User: The target is a DUF7683 domain-containing protein from an unclassified Bradyrhizobium.

Target sequence: MNAAHRLVGYDRQTELEKFEVAIPQRFLGEIRNVVRFDRDDPKATGCYQLTSEQARRIAGMVHRDRLPNGLDFFFEAYAANLDY

Starting nanobody, numbered sequentially rather than by an antibody scheme: QVQLQESGGGLVAAGGSLRLSCAASGNTRRILLTGWYRQAPGKERELVASIFLGGRAAYADSVKGRFTISRDNAKNTVYLAMASLKPEDTAVYYCAAIQNKGYVNGFMPESEYDYWGQGTQVTVSS

Computed backbone of the complex, before any changes:
């Protein structure tokens, strides 16, 4: 599975990665309604810090209805697949 | 309230290697991007490499394939491994960090960085 983006969660205490799910490219249109992409980053190549609500909405698009507690969530590009 | 301390600089022959360290202390939660900048005498400070909290890295074209940035979140430390060093790599190297921002990319302008170290000199002799 070679998705361009991921929803990722880092432990609030240790900042180690504790959650990851790939976000296929076809969902970017919907995600623009949830996360305001930076004007100079239309392909979302950067790293976006999410609220819990934003994380839940994105996770729902890929059928992950429960997110672990105690994490900070981000929407990120995979470096190898988005070499911009 | 973040302090950044660089170490590992020095004098090295061309073709050699060095590893720089940037240790962060204080309130280090949510440092989203850490970058290495360098400034040679008489030149503008330039980005060398940056690394996201999650470990994805970006590099200036001039160092791709020779430099590797990495991080150890447990130690709040970012490293720059420099190989195949050239005289033009001679500069003061600065560590810088962006904390708690809604969006970062690998090539953030230097004005967006919140914290800076004092710098460490790297000198590459012919």

Expert: Every structure and outcome here is a computed prediction, not a laboratory measurement.

User: The first variant combines F52M in CDR2 with K101R in CDR3. Phe52 rests against target Cys47, and Lys101 grazes target Gln49. What happens?

Expert: It ranks higher and becomes the current lead. Met52 keeps the Cys47 contact, while Arg101's backbone and binder Arg30 gain hydrogen bonds to Gln49. These may outweigh bonds lost elsewhere, but neither substitution can be credited alone.

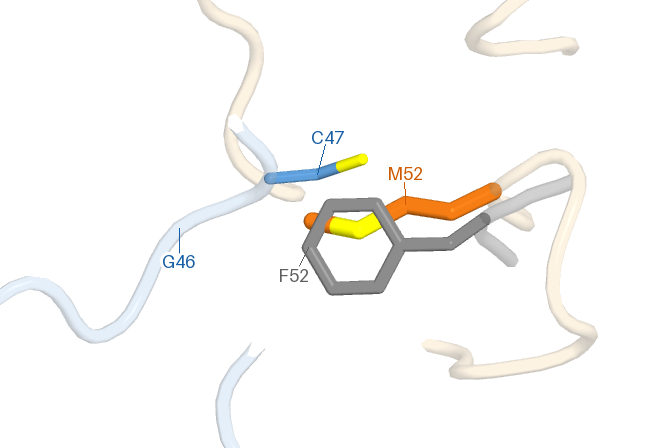
F52M beside target Gly46 and Cys47, with the old side chain gray, the new one orange and target residues blue. Dashes in these pictures mark polar contacts in a single prediction; the text counts only contacts that most of the models share.

User: What about L32I in CDR1, where leucine touches target Phe74?

Expert: The ranking is about level, so the lead stays. Isoleucine also reaches Phe74, suggesting either hydrophobic shape fits, although binder Arg30 and Arg101 lose their hydrogen bonds to target Gln49.

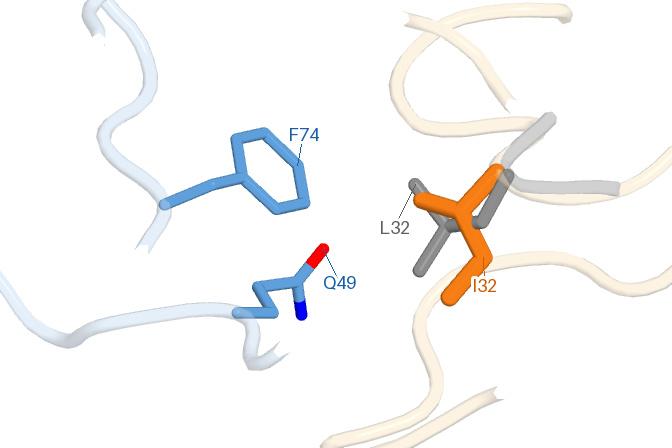
L32I with target Gln49 and Phe74.

User: Leu53 in CDR2 lies against target Tyr10, Glu15 and Phe74. How does L53V fare?

Expert: It comes out far behind, with no reliable placement of the nanobody. Valine may be too short to reach both aromatic rings.

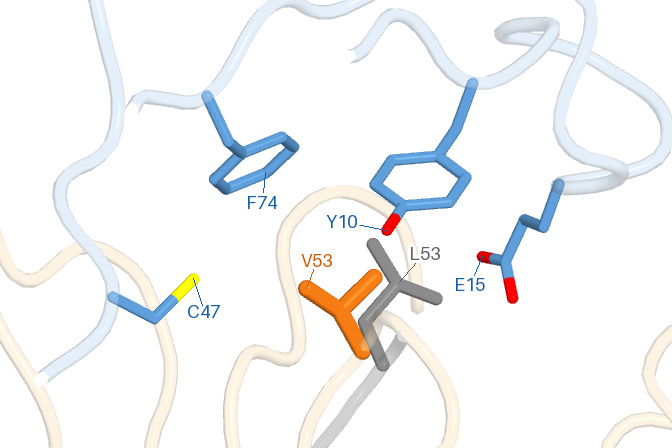
L53V near target Tyr10, Glu15 and Phe74.

User: And L53S, replacing that same leucine?

Expert: This ranks far lower too, and the binding arrangement is uncertain. Small, polar serine probably cannot supply the hydrophobic surface those rings favor.

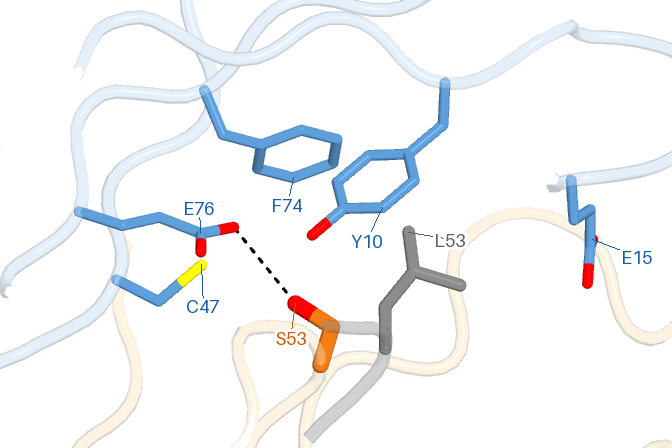
L53S near target Tyr10, Glu15 and Phe74.

User: Gly54 in CDR2 only brushes target Arg6 and Tyr10. What does G54M do?

Expert: It is expected to hurt considerably. Methionine reaches target Glu76, but binder Arg30 and Asn100 lose hydrogen bonds to target Gln49, and binder Arg56 leaves target Ala79. Fitting a side chain here may shift the wider interface.

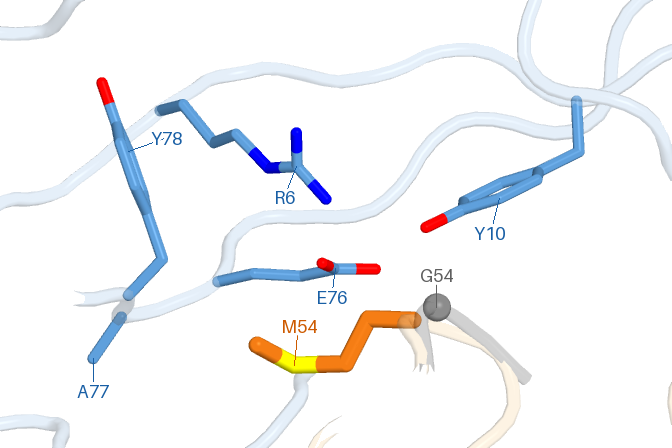
G54M among target Arg6, Tyr10 and Glu76.

User: Arg56 in CDR2 hydrogen-bonds to the target backbone at Thr45 and Ala77, and touches target Ala79 and Leu82. What about R56N?

Expert: It comes out ahead and joins the current lead. Asparagine keeps that packing and bonds to the backbone of Ala77 and Ala79. Its short, neutral amide may match this stretch better than a long, flexible arginine.

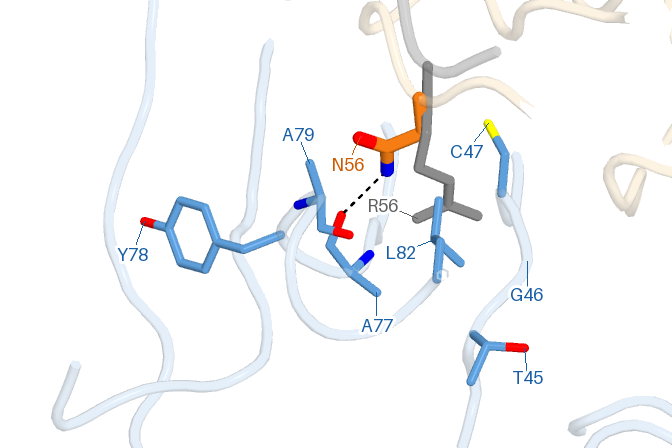
R56N with target Thr45, Ala77, Ala79 and Leu82.

User: Tyr103 in CDR3 contacts target Asp38, Asp41, Gly46 and Tyr48. How does Y103A compare?

Expert: It falls far behind. Alanine retains only the Tyr48 contact, and binder Arg30 and framework Asn73 lose hydrogen bonds. A methyl group apparently cannot span the surface the ring covers.

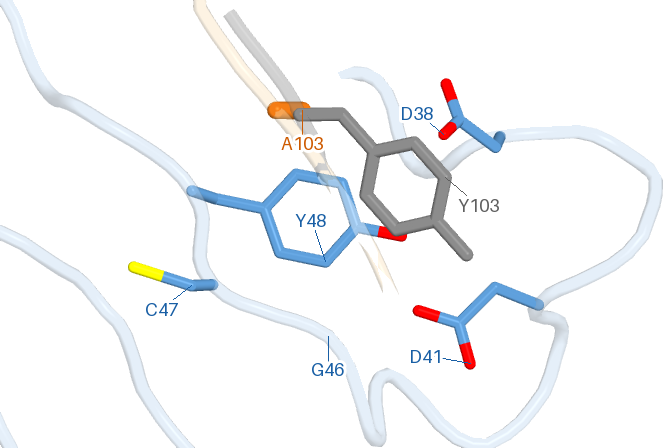
Y103A among target Asp38, Asp41, Gly46 and Tyr48.

User: Gly102 in CDR3 shares a backbone-to-backbone hydrogen bond with target Gln49. What follows from G102F?

Expert: The variant ranks much lower. That bond survives, but binder Asn100 and Arg101 lose theirs to Gln49, and binder Arg30 loses its salt bridge to target Asp72. The rigid ring may displace neighboring residues.

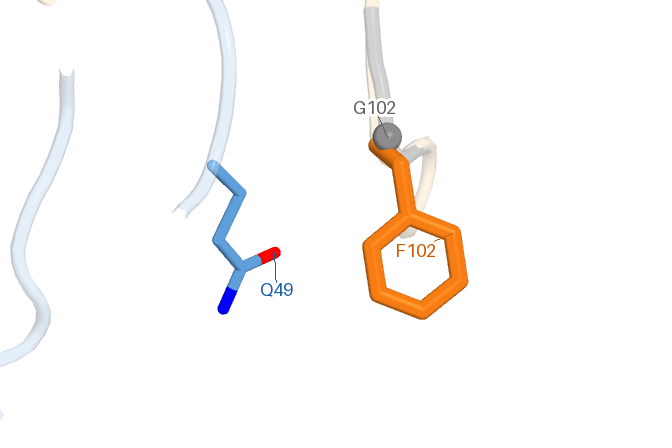
G102F beside target Gln49.

User: In the current lead, Leu53 sits against target Tyr10 and Phe74. What does L53I do?

Expert: It is expected to help and is carried forward. Isoleucine touches both rings, while binder Thr28 gains a hydrogen bond to target Glu15 and binder Arg30 settles against target Gln49. Keeping leucine's size while moving its branch plausibly refines the fit.

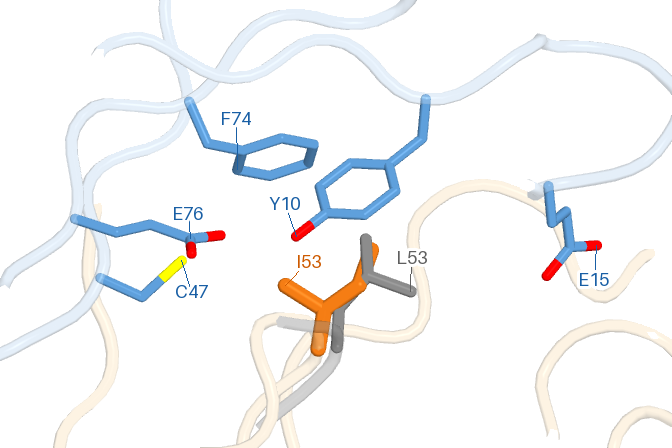
L53I near target Tyr10, Glu15 and Phe74.

User: What about Y103V, replacing the ring that meets target Asp38, Asp41, Gly46 and Tyr48?

Expert: It ranks far lower, and the prediction yields no dependable complex. Together with alanine, this suggests that small aliphatic groups cannot replace tyrosine's broad ring.

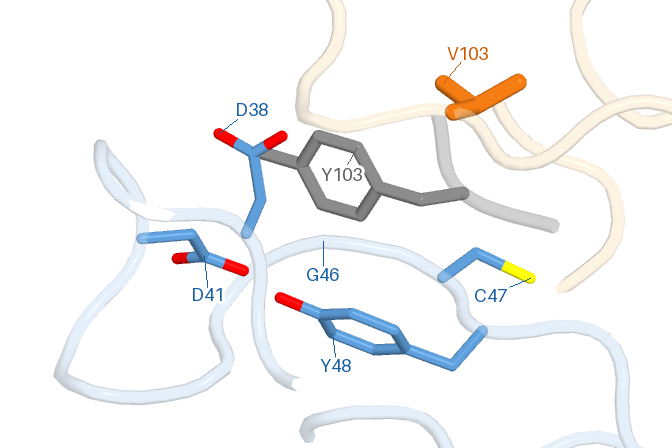
Y103V laid onto the earlier design's pose, with target Asp38, Asp41, Gly46 and Tyr48.

User: And G102Q, at the glycine whose backbone pairs with target Gln49?

Expert: The outcome is essentially unchanged, and the lead keeps glycine. Glutamine makes the same backbone bond. Glycine therefore seems dispensable, and a flexible, polar side chain may find room where phenylalanine cannot.

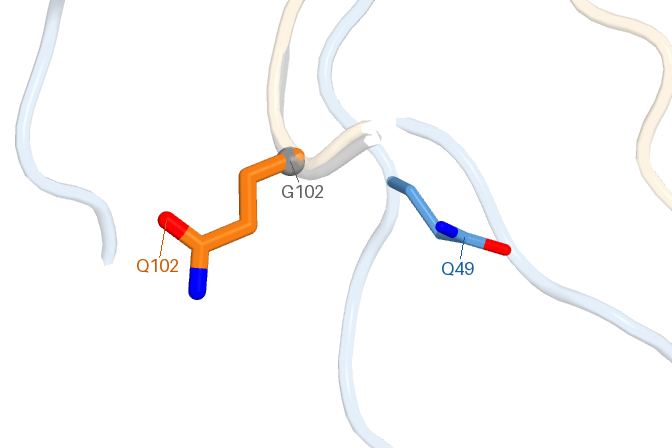
G102Q beside target Gln49.

User: Thr28 in CDR1 hydrogen-bonds to target Glu15. How does T28Y fare?

Expert: The prediction puts it far behind. Tyrosine hardly reaches Glu15, and binder Gly54 and Asn100 lose bonds to target Arg6 and Gln49, respectively. Both side chains carry a hydroxyl, but tyrosine's probably sits too far out.

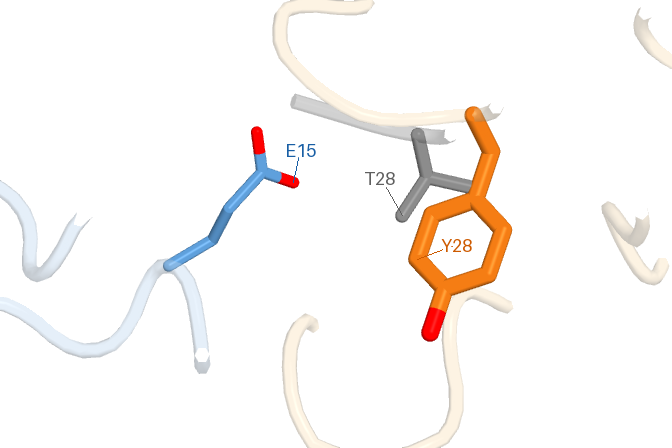
T28Y beside target Glu15.

User: Asn100 in CDR3 hydrogen-bonds to target Gln49. What happens with N100L?

Expert: It is expected to hurt greatly. Leucine makes no lasting target contact, and binder Met52 and Ile53 lose their packing against target Cys47 and Phe74. Although similar in size, leucine lacks the amide that may hold this loop in place.

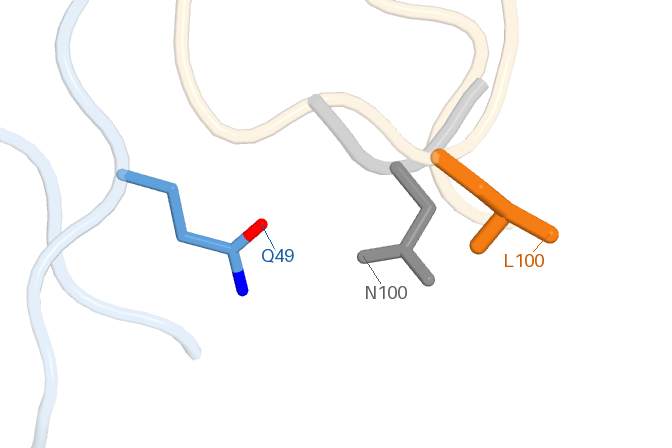
N100L beside target Gln49.

User: Val104 in CDR3 pairs its backbone with that of target Cys47. What about V104M?

Expert: This ranks much lower. Methionine keeps the bond and adds packing against Cys47, but binder Thr28 and Arg30 lose hydrogen bonds, and binder Arg29 loses its salt bridge to target Asp72. The longer side chain may shift the nanobody at CDR1's expense.

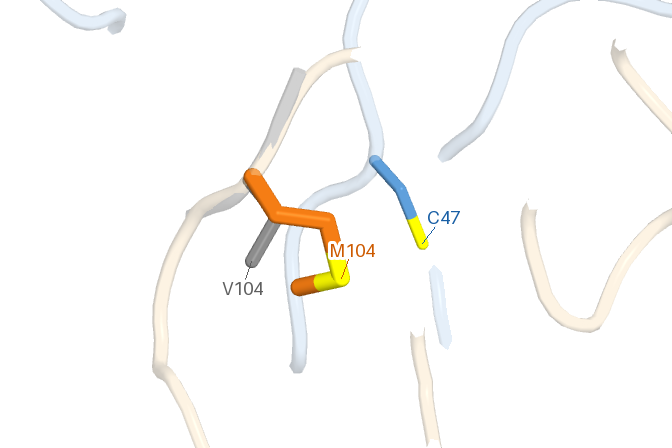
V104M beside target Cys47.

User: How do M52V and G102S do together? Met52 touches target Gly46 and Cys47, while Gly102 bonds to target Gln49's backbone.

Expert: The pair comes out behind. Serine preserves the backbone bond, whereas valine only skims Cys47. Reduced packing at position 52 is a plausible cause, though neither substitution is tested alone.

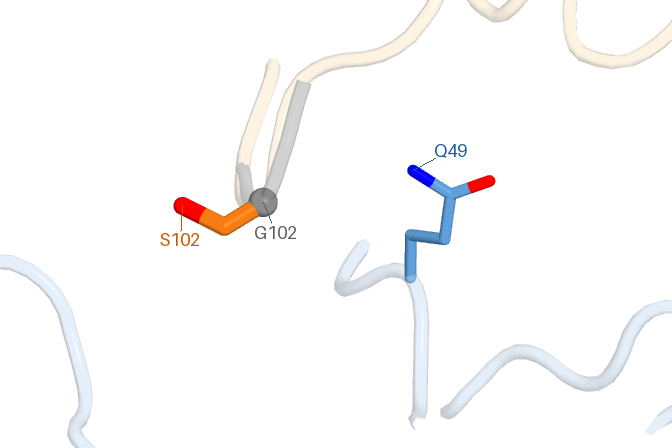
G102S beside target Gln49.

User: M52F with R101K restores two starting residues. Met52 contacts target Gly46 and Cys47, and Arg101's backbone bonds to target Gln49. What is the result?

Expert: It ranks far below the current lead. Phe52 has only a glancing contact with Cys47, as does Lys101 with Gln49, and binder Thr28 and Gly54 lose hydrogen bonds. Methionine and arginine seem to seat the loops better, but their contributions remain unseparated.

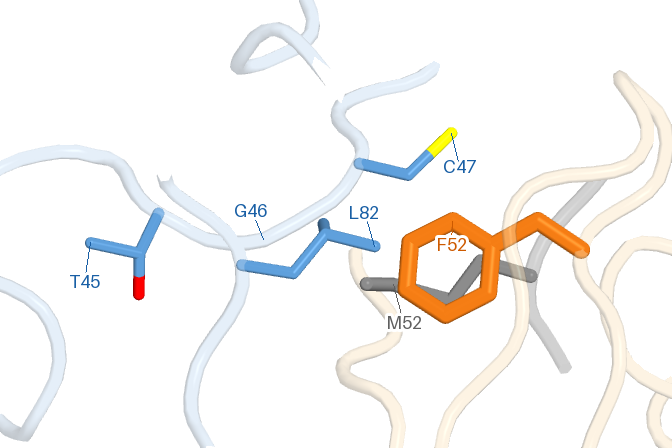
M52F near target Thr45, Gly46, Cys47 and Leu82.

User: Binder Ile53 rests on target Tyr10 and Phe74. What does I53Y do?

Expert: It comes out far behind. Tyrosine touches both rings and hydrogen-bonds to target Glu15, but binder Thr28 loses its own Glu15 bond, and binder Arg30 its bond to target Gln49. The larger residue may crowd CDR1.

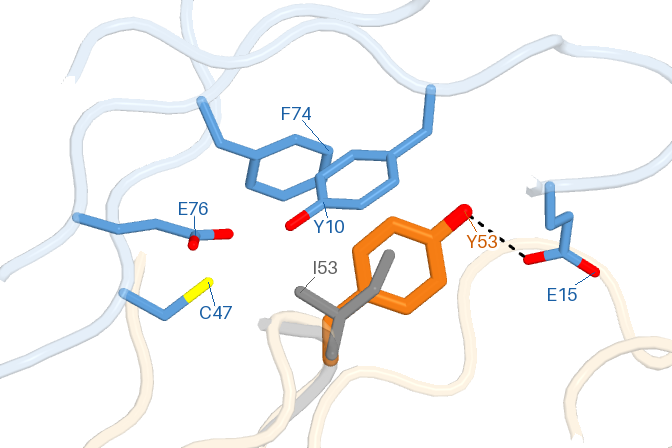
I53Y near target Tyr10, Glu15 and Phe74.

User: Which design is best overall?

Expert: The lead carrying F52M, L53I, R56N and K101R ranks far above the start, with a confidently predicted interface.

Its sequence: QVQLQESGGGLVAAGGSLRLSCAASGNTRRILLTGWYRQAPGKERELVASIMIGGNAAYADSVKGRFTISRDNAKNTVYLAMASLKPEDTAVYYCAAIQNRGYVNGFMPESEYDYWGQGTQVTVSS

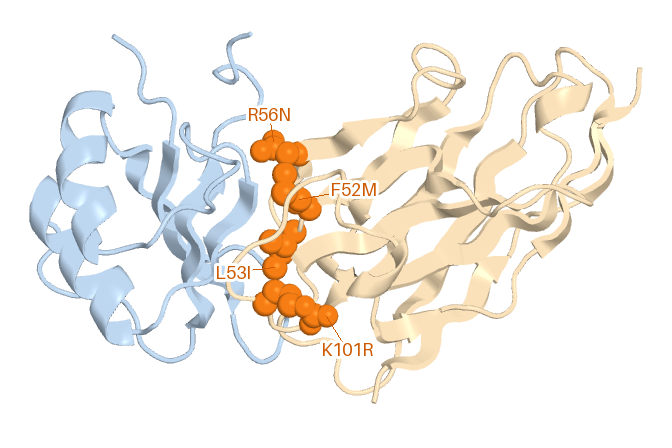
The final complex, with the target pale blue, the binder pale orange and side chains that differ from the start as orange spheres.

User: What does this target want from a binder?

Expert: In CDR2, the predictions favor a medium-sized hydrophobic residue at 53, preferably isoleucine, against target Tyr10 and Phe74. They also favor glycine at 54, asparagine at 56 for bonding to the target backbone, and Met52 against target Cys47 when combined with Arg101 in CDR3.

Elsewhere in CDR3, they favor Tyr103's broad ring, Asn100's amide at target Gln49, and backbone pairing from 102 and Val104 to target Gln49 and Cys47. Position 102 accepts glycine or glutamine. In CDR1, compact Thr28 suits target Glu15, Arg29 and Arg30 form modelled salt bridges with target Asp72, and 32 accepts leucine or isoleucine.

The predictions disfavor shrinking 53 or 103, putting leucine at 100, aromatic rings at 28, 53 or 102, and methionine at 54 or 104, where an added local contact comes with lost hydrogen bonds elsewhere.